The target is Transportin-1 from flowering plants (Mesangiospermae), possibly a single domain of it.

Target sequence: MISRLNHVHQEISPIVATVVSCLVPILQHAEGLNKSLVENSAITLGRLAWVCTELVSPHMEHFMQSWCTALSMIRDTVEKEDAFWGLCAMVRANPSGALSSLIYMCKAIASWHVRMT

Starting binder sequence: SFELKIEAIQAAKEAIRQRLEELDDDDDDDDDDDDDEEEMIELQEQAIDLLDEEEEEVREEMEAAA

The two are predicted to dock like this:
Amino acid sequence: MISRLNHVHQEISPIVATVVSCLVPILQHAEGLNKSLVENSAITLGRLAWVCTELVSPHMEHFMQSWCTALSMIRDTVEKEDAFWGLCAMVRANPSGALSSLIYMCKAIASWHVRMT
Amino acid sequence: SFELKIEAIQAAKEAIRQRLEELDDDDDDDDDDDDDEEEMIELQEQAIDLLDEEEEEVREEMEAAA
């Protein structure tokens, strides 16, 4: 089982890069797009950032502003919380990339009101 | 969870503080190009203030939930 996880990890890397390349333009050009599409794209990117932090974090300066803006608009759900797990991982992995959009990051965090389960 | 939001706030504050420490010192013999550095410092301080206010709010919500 352990050795098979290593193989799966390598196979997933090109898929992650492809998915990120699809999500980032949606976030960057969110004006005029369906709100659910933009919101789901931000959640998905956050989940990828959590699972594949090393693959996603080097590119965060390209989408951090748009991503944080989209996160600010999402309702406080478990899905938003999942995205913030990814945000936390990204900030820890690439602090300078996060600071490129500092104010947007802070506003996204402030917009998040933790739900009681 | 509340702990995750605290973690996110603290991670952001830590990144900002590390950046401020790197900017702070050893500019004795550098250019006197202070305008960009002061603006960056003010922006980072505003961000820390916002994060402190948000952290307090989260801790109050944690207390109310307990």

All structures and binding outcomes here are computed by a structure prediction model; none has been measured in an assay.

## Candidate 1: Ser1 and Ala47

This candidate has two substitutions: tryptophan in place of Ser1, in the loop before helix 1, and tyrosine in place of Ala47, in helix 2. The model cannot place the starting binder on the target with confidence, so neither old residue has a dependable contact.

The pair is predicted to impair binding, and the parent stays as it was. The candidate has no reliable placement either, so the contacts cannot explain the result.

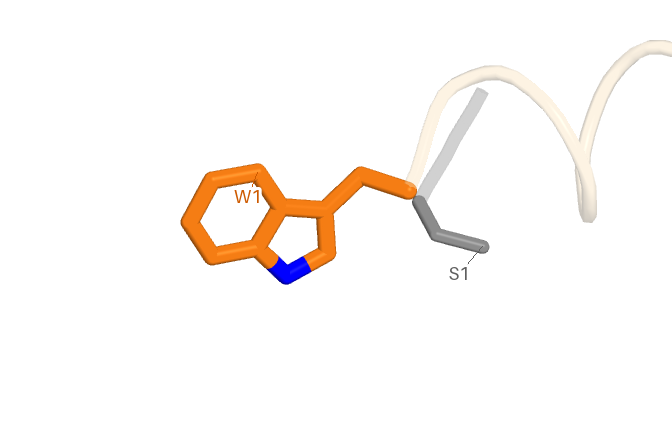
Tryptophan (orange) in place of Ser1 (gray), with the old binder laid onto the new pose and no target residue, which would be blue, close enough to be drawn. Each close-up shows one of several predicted models, with close polar atoms joined by dashes; only those that persist from model to model count as bonds in the text.

## Candidate 2: Ala12

Valine in place of Ala12, in helix 1. The parent is still the starting binder, so the alanine's surroundings are unknown.

The modelled interface improves, and valine is carried forward. The binder now has a confident placement, with Val12 against the target's Val91 and Met105. Valine is larger and more oily than alanine, which probably suits these two nonpolar neighbors.

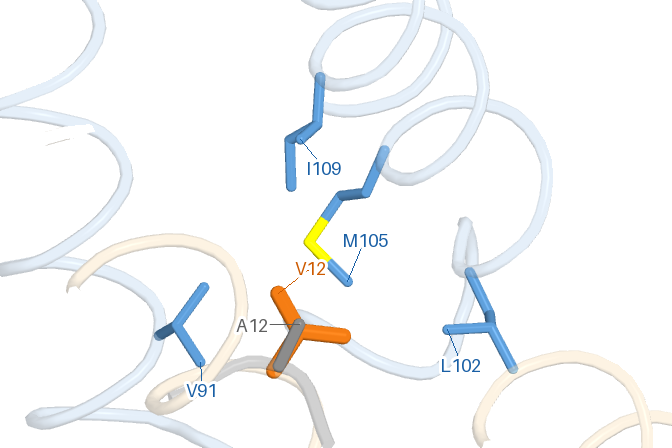
Valine in place of Ala12, with the target's Val91, Leu102, Met105 and Ile109.

## Candidate 3: Ala8

Leucine in place of Ala8, one helical turn before Val12. The alanine makes only slight contact with the target's Cys88 and Ile109.

The predicted effect is positive, and Leu8 joins the parent. It keeps both neighbors, now more closely, and adds Phe84 and Leu87. The likely reason is size: leucine fills nonpolar space that alanine's single methyl group leaves open.

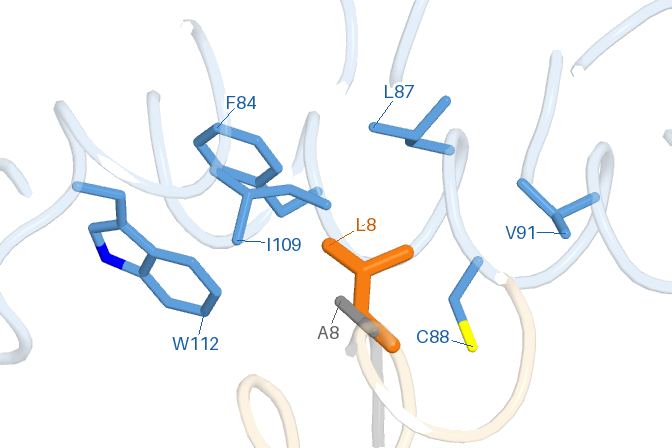
Leucine in place of Ala8, with the target's Phe84, Leu87, Cys88, Val91, Ile109 and Trp112.

## Candidate 4: Glu54

Leucine in place of Glu54, in helix 2. The glutamate lies at the margin of the interface, lightly touching the target's Ile109 and Ala110.

Predicted binding is about the same, and the parent keeps Glu54. Leu54 sits firmly against Ala110, but elsewhere the binder's Lys5 loses a hydrogen bond to the backbone of Ile109, and its Glu7 loses a salt bridge with Arg92. Ala110 is small, so it may offer little reward to a larger oily partner.

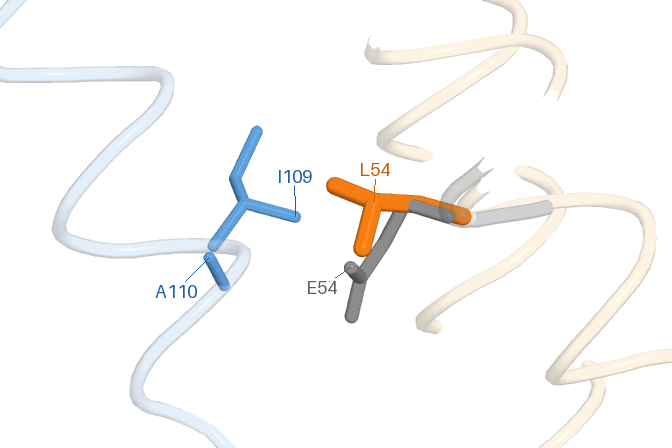
Leucine in place of Glu54, with the target's Ile109 and Ala110.

## Candidate 5: Gln18

Arginine in place of Gln18, toward the later part of helix 1. The glutamine's only target neighbor is Pro95, lightly touched.

The modelled interface neither improves nor deteriorates appreciably, so Gln18 remains in the parent. Arg18 touches Pro95 just as lightly, while the binder's Ala11 loses its contact with Arg92. Proline carries no charge, which may be why a positive side chain gains little here.

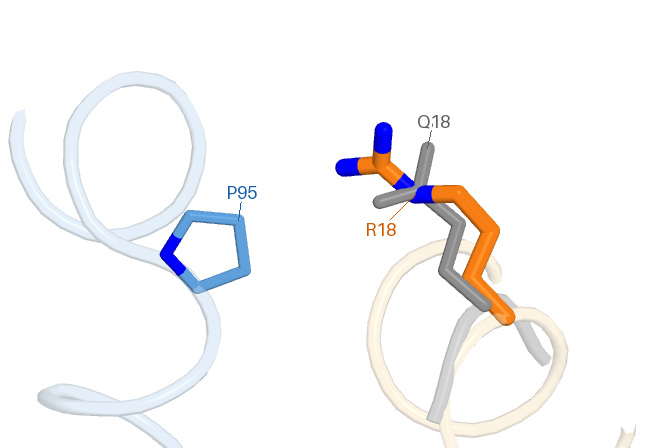
Arginine in place of Gln18, with the target's Pro95.

## Candidate 6: Leu4, Leu8 and Ala11

Three substitutions in helix 1: glutamine in place of Leu4, proline in place of Leu8 and valine in place of Ala11. Leu4 lies against the target's Glu81, Phe84, Trp85 and Trp112; Leu8 against Phe84, Leu87, Cys88 and Ile109; Ala11 against Val91 and Arg92.

Together they are predicted to impair binding, and none is kept. Gln4 hydrogen-bonds to Glu81 but loses Phe84 and Trp112. Pro8 keeps only Cys88, while Val11 adds Cys88 to its old neighbors. The backbone of Ser1 also loses its hydrogen bond to Glu81. Proline tends to disrupt helices, a plausible contributor, but the three effects cannot be separated.

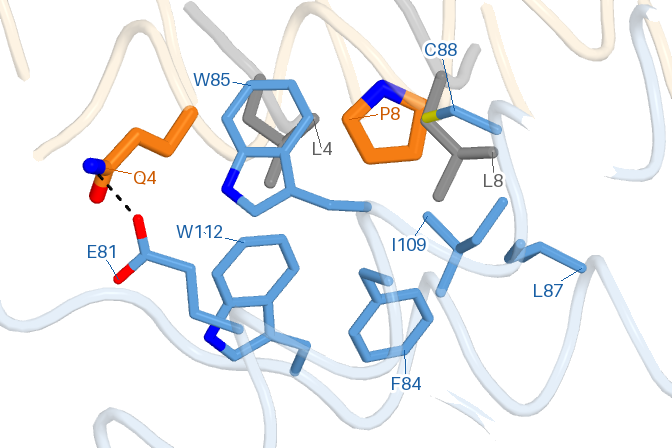
Proline in place of Leu8 and glutamine in place of Leu4, with the target's Glu81, Phe84, Trp85, Leu87, Cys88, Ile109 and Trp112.

## Candidate 7: Phe2

Tryptophan in place of Phe2, at the beginning of helix 1. The phenylalanine rests against the target's Val114 and Met116.

The change is predicted to be roughly neutral, and Phe2 stays. Trp2 keeps Val114 but not Met116, and the binder's Leu4 loses contact with Glu81. Both side chains are large and aromatic, which may be why one stands in for the other without much effect.

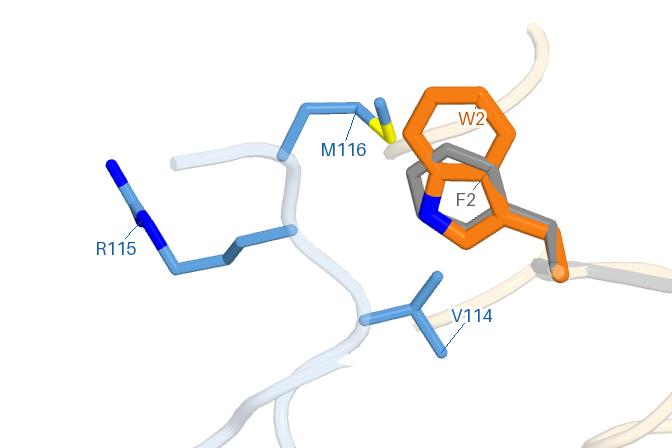
Tryptophan in place of Phe2, with the target's Val114, Arg115 and Met116.

## Candidate 8: Ser1, Leu4 and Arg19

Methionine in place of Ser1, glutamine in place of Leu4 and glutamine in place of Arg19. In the parent, the backbone of Ser1 hydrogen-bonds to the target's Glu81, Leu4 fills its pocket of Glu81, Phe84, Trp85 and Trp112, and Arg19 lies along Leu99.

The modelled interface deteriorates, and all three are dropped. Met1 reaches Val114 but the bond to Glu81 is gone. Gln4 bonds to the backbone of Glu81 and holds both tryptophans, yet loses Phe84; Gln19 still meets Leu99. A polar side chain among aromatic ones may be part of the cost, though the trio hides each share.

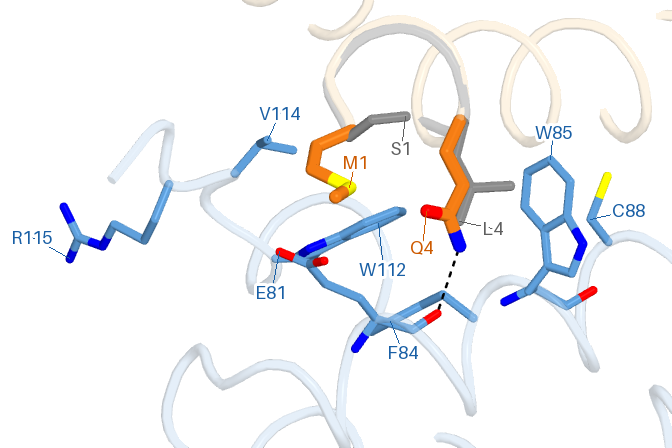
Glutamine in place of Leu4 and methionine in place of Ser1, with the target's Glu81, Phe84, Trp85, Cys88, Trp112, Val114 and Arg115.

## Candidate 9: Phe2 and Lys5

Tryptophan in place of Phe2 again, now with tyrosine in place of Lys5. Phe2 touches the target's Val114 and Met116. The side chain of Lys5 hydrogen-bonds to the backbone of Ile109 and Trp112, and also lies against both residues and Val114.

The predicted effect is strongly negative, and the parent is unchanged. The confident placement disappears, leaving no new contacts to read. Since tryptophan at position 2 is about neutral alone, suspicion falls on Lys5 or on the combination. Tyrosine lacks lysine's positive charge and flexible chain, so it probably cannot take over the same role.

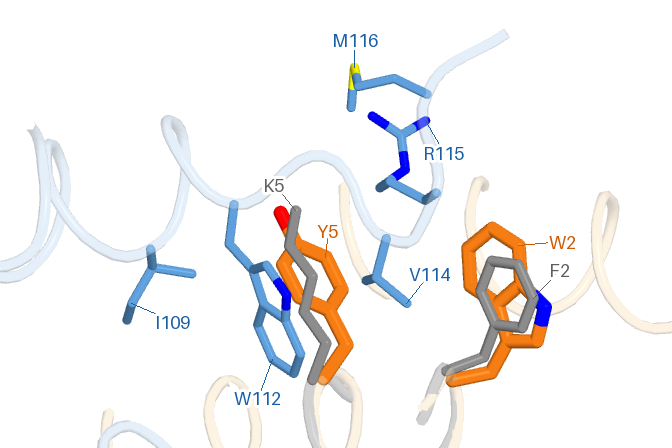
Tyrosine in place of Lys5 and tryptophan in place of Phe2, with the target's Ile109, Trp112, Val114, Arg115 and Met116.

## Candidate 10: Ala15

Isoleucine in place of Ala15, in helix 1. The alanine sits against the target's Pro95 and Leu99.

This substitution is predicted to impair binding, and Ala15 is retained. Ile15 keeps both neighbors and gains Val91, but the binder's Ala11 loses Val91 and Arg92. The larger side chain may crowd a close-fitting stretch of helix, so that one contact comes at the expense of others.

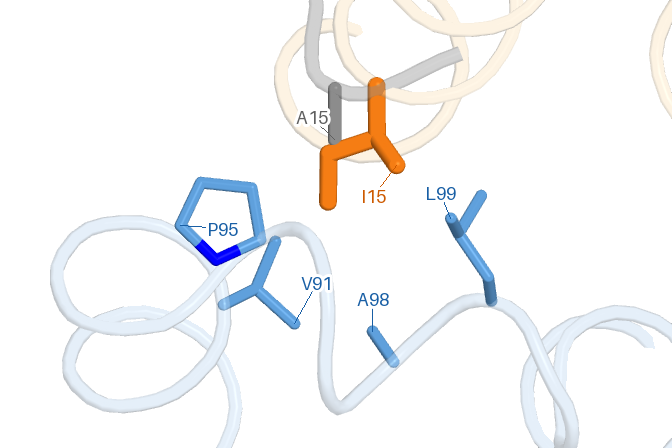
Isoleucine in place of Ala15, with the target's Val91, Pro95, Ala98 and Leu99.

## Candidate 11: Glu54 again

Glutamine in place of Glu54, which lightly touches the target's Ile109 and Ala110. The substitution removes the charge while nearly preserving the size.

Predicted binding hardly moves, and glutamate stays in the parent. Gln54 sits more closely against Ala110, as leucine did. Small Ala110 probably offers too little surface for the choice of side chain to matter much.

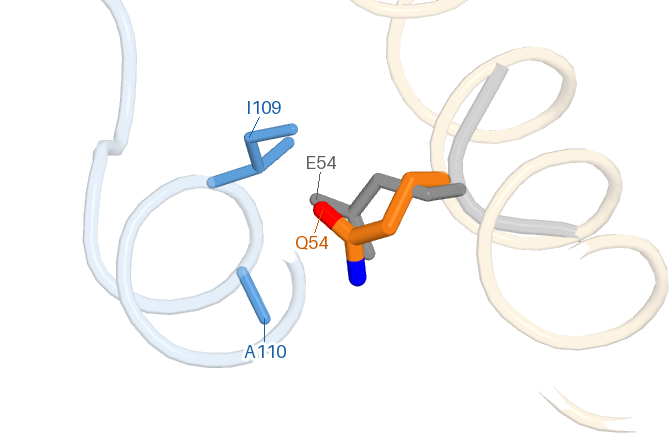
Glutamine in place of Glu54, with the target's Ile109 and Ala110.

## Candidate 12: Gln44, Leu50 and Glu61

Three substitutions in helix 2: tyrosine in place of Gln44, phenylalanine in place of Leu50 and leucine in place of Glu61. Gln44 only grazes the target's Leu102; the other two have no steady target contact.

The set is predicted to improve binding, and all three enter the parent. Tyr44 settles against Leu102, Phe50 reaches Cys106 and Ala110, and Leu61 lightly touches Val114 and Met116. Nearby, the binder's Leu43 gains Ile103. More nonpolar surface on helix 2 is a reasonable explanation, but no single substitution can claim the gain.

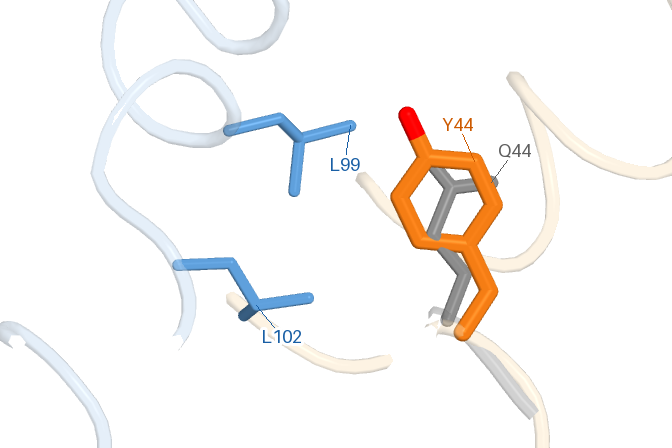
Tyrosine in place of Gln44, with the target's Leu99 and Leu102.

## Candidate 13: Glu7 and Gln18

Aspartate in place of Glu7 and arginine in place of Gln18, both in helix 1. Glu7 touches the target's Cys88 and forms a salt bridge with Arg92; Gln18 has no steady contact in this parent.

The modelled interface improves, and both substitutions are carried forward. Asp7 keeps the same contact and the same salt bridge, and Arg18 lightly touches Pro95. These contacts barely explain the gain. Arginine at 18 was about neutral alone in an earlier parent, so aspartate or the pairing may matter more.

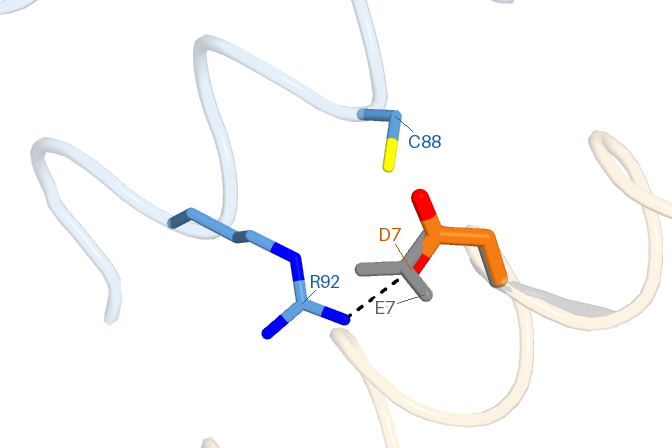
Aspartate in place of Glu7, with the target's Cys88 and Arg92.

## Candidate 14: Leu8, Ala11 and Arg18

Tyrosine in place of Leu8, proline in place of Ala11 and valine in place of Arg18. Leu8 lies among the target's Phe84, Leu87, Cys88 and Ile109, Ala11 meets Val91 and Arg92, and Arg18 brushes Pro95.

Predicted binding falls sharply, and the parent is kept. No confident placement survives, so the new contacts are unknown. A proline in the middle of helix 1 could well disturb the helix, but the substitutions were not separated.

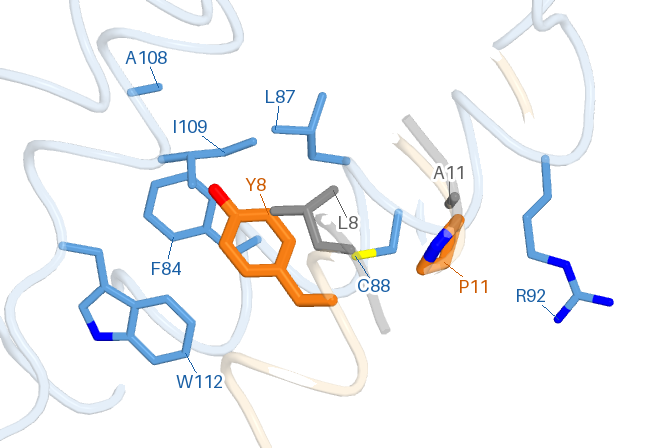
Tyrosine in place of Leu8 and proline in place of Ala11, with the target's Phe84, Leu87, Cys88, Arg92, Ala108, Ile109 and Trp112.

## Candidate 15: Asp28

Glutamate in place of Asp28, near the far end of helix 1. The aspartate has no steady target contact.

The predicted effect is close to nil, and Asp28 stays. Glu28 has no steady contact either. The charge is the same and the target is out of reach, so little change is unsurprising.

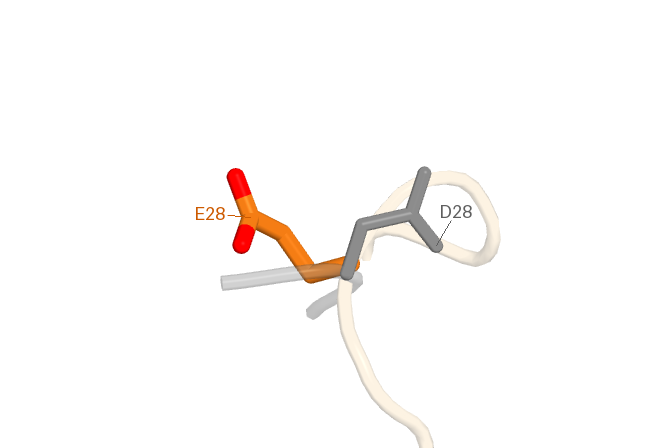
Glutamate in place of Asp28, with no target residue close enough to be drawn.

## Candidate 16: Asp29

Serine in place of Asp29, the next residue along helix 1, which also lacks a steady target contact.

The modelled interface is essentially unchanged, and the parent keeps aspartate. Ser29 makes no steady contact. Losing a negative charge probably matters little this far from the target.

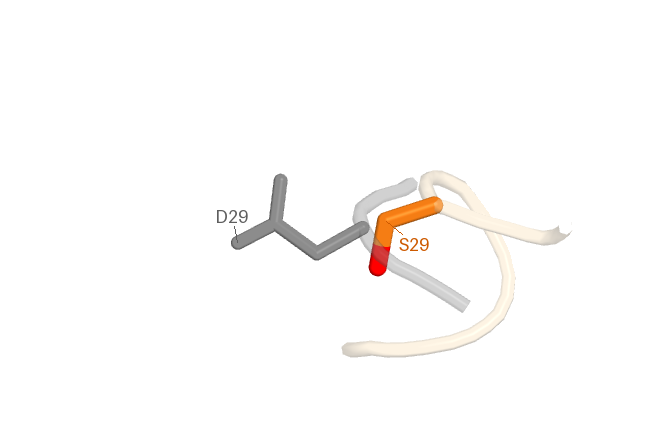
Serine in place of Asp29, with no target residue close enough to be drawn.

## Candidate 17: Glu37 and Glu45

Alanine in place of Glu37 and serine in place of Glu45, both in helix 2. Neither glutamate has a steady target contact.

Binding is predicted to be about the same, and neither substitution is kept. The new residues touch nothing steadily, although the binder's Tyr44 gains the target's Leu99. That extra contact brings no clear predicted benefit.

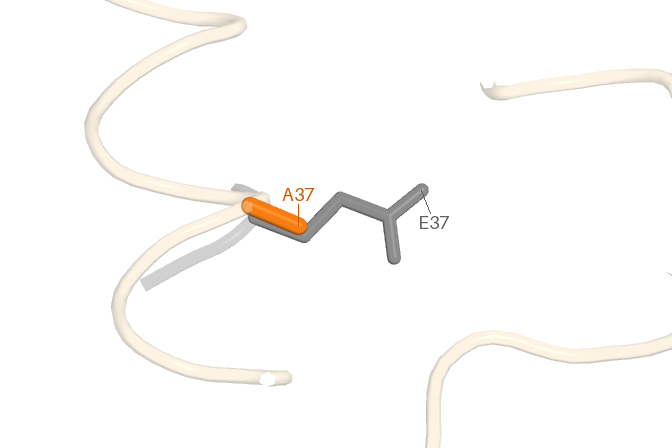
Alanine in place of Glu37, with no target residue close enough to be drawn.

## Candidate 18: Asp31

Serine in place of Asp31, in the loop between the helices. The aspartate has no steady target contact.

The prediction shows no meaningful difference, and Asp31 remains. Ser31 is equally remote from the target, which probably accounts for the neutral result.

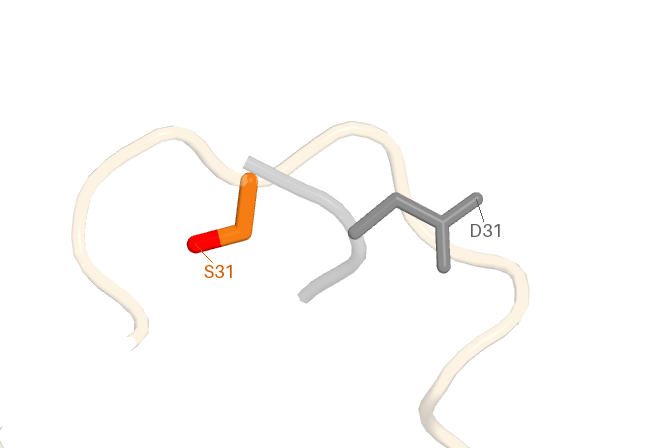
Serine in place of Asp31, with the old binder laid onto the new pose and no target residue close enough to be drawn.

## The final design and its lessons

The overall best is Candidate 13, predicted to be far better than the starting binder. It carries Asp7, Leu8, Val12, Arg18, Tyr44, Phe50 and Leu61.

Final binder sequence: SFELKIDLIQAVKEAIRRRLEELDDDDDDDDDDDDDEEEMIELYEQAIDFLDEEEEEVRELMEAAA

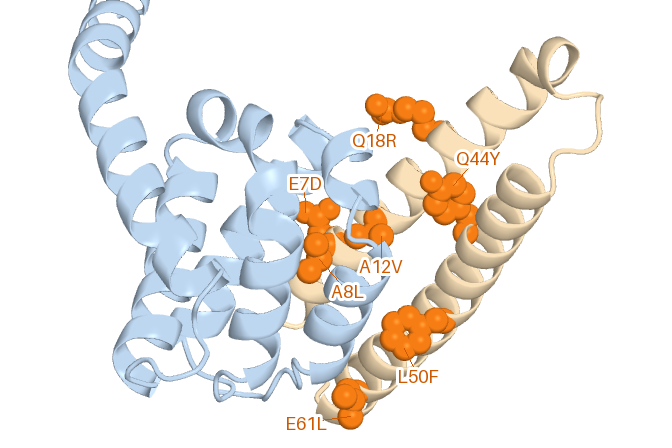
The whole final complex, with the target in pale blue, the binder in pale orange and the side chains that differ from the start as orange spheres.

This target presents a largely nonpolar helical surface with a few polar handholds, and the predictions favor a binder whose helix 1 matches it closely. Position 8 favors leucine over alanine, among Phe84, Leu87, Cys88 and Ile109. Position 12 favors valine, against Val91 and Met105. Leucine at position 4 suits the pocket around Trp85 and Trp112; glutamine there appears only in weaker combinations, so its own cost is uncertain. Position 2 accepts either phenylalanine or tryptophan.

Size has limits. Position 15 favors small alanine over isoleucine beside Pro95 and Leu99. Alanine also serves at position 11, where valine and proline were tried only within losing groups.

Among polar positions, Lys5 looks valuable for its hydrogen bonds to the backbone of Ile109 and Trp112, and tyrosine is a doubtful replacement. An acidic residue at position 7 can pair with Arg92; aspartate may be preferable to glutamate, though it was tested only alongside Arg18.

On helix 2, the predictions favor the set of Tyr44, Phe50 and Leu61, which adds contacts with Leu102, Cys106 and Ala110, without showing which member matters most. Position 54 tolerates glutamate, glutamine or leucine.

The predictions advise against proline within helix 1, with the caution that it was never tested alone. They also suggest expecting little from single substitutions at positions 28, 29 and 31, which do not reach the target.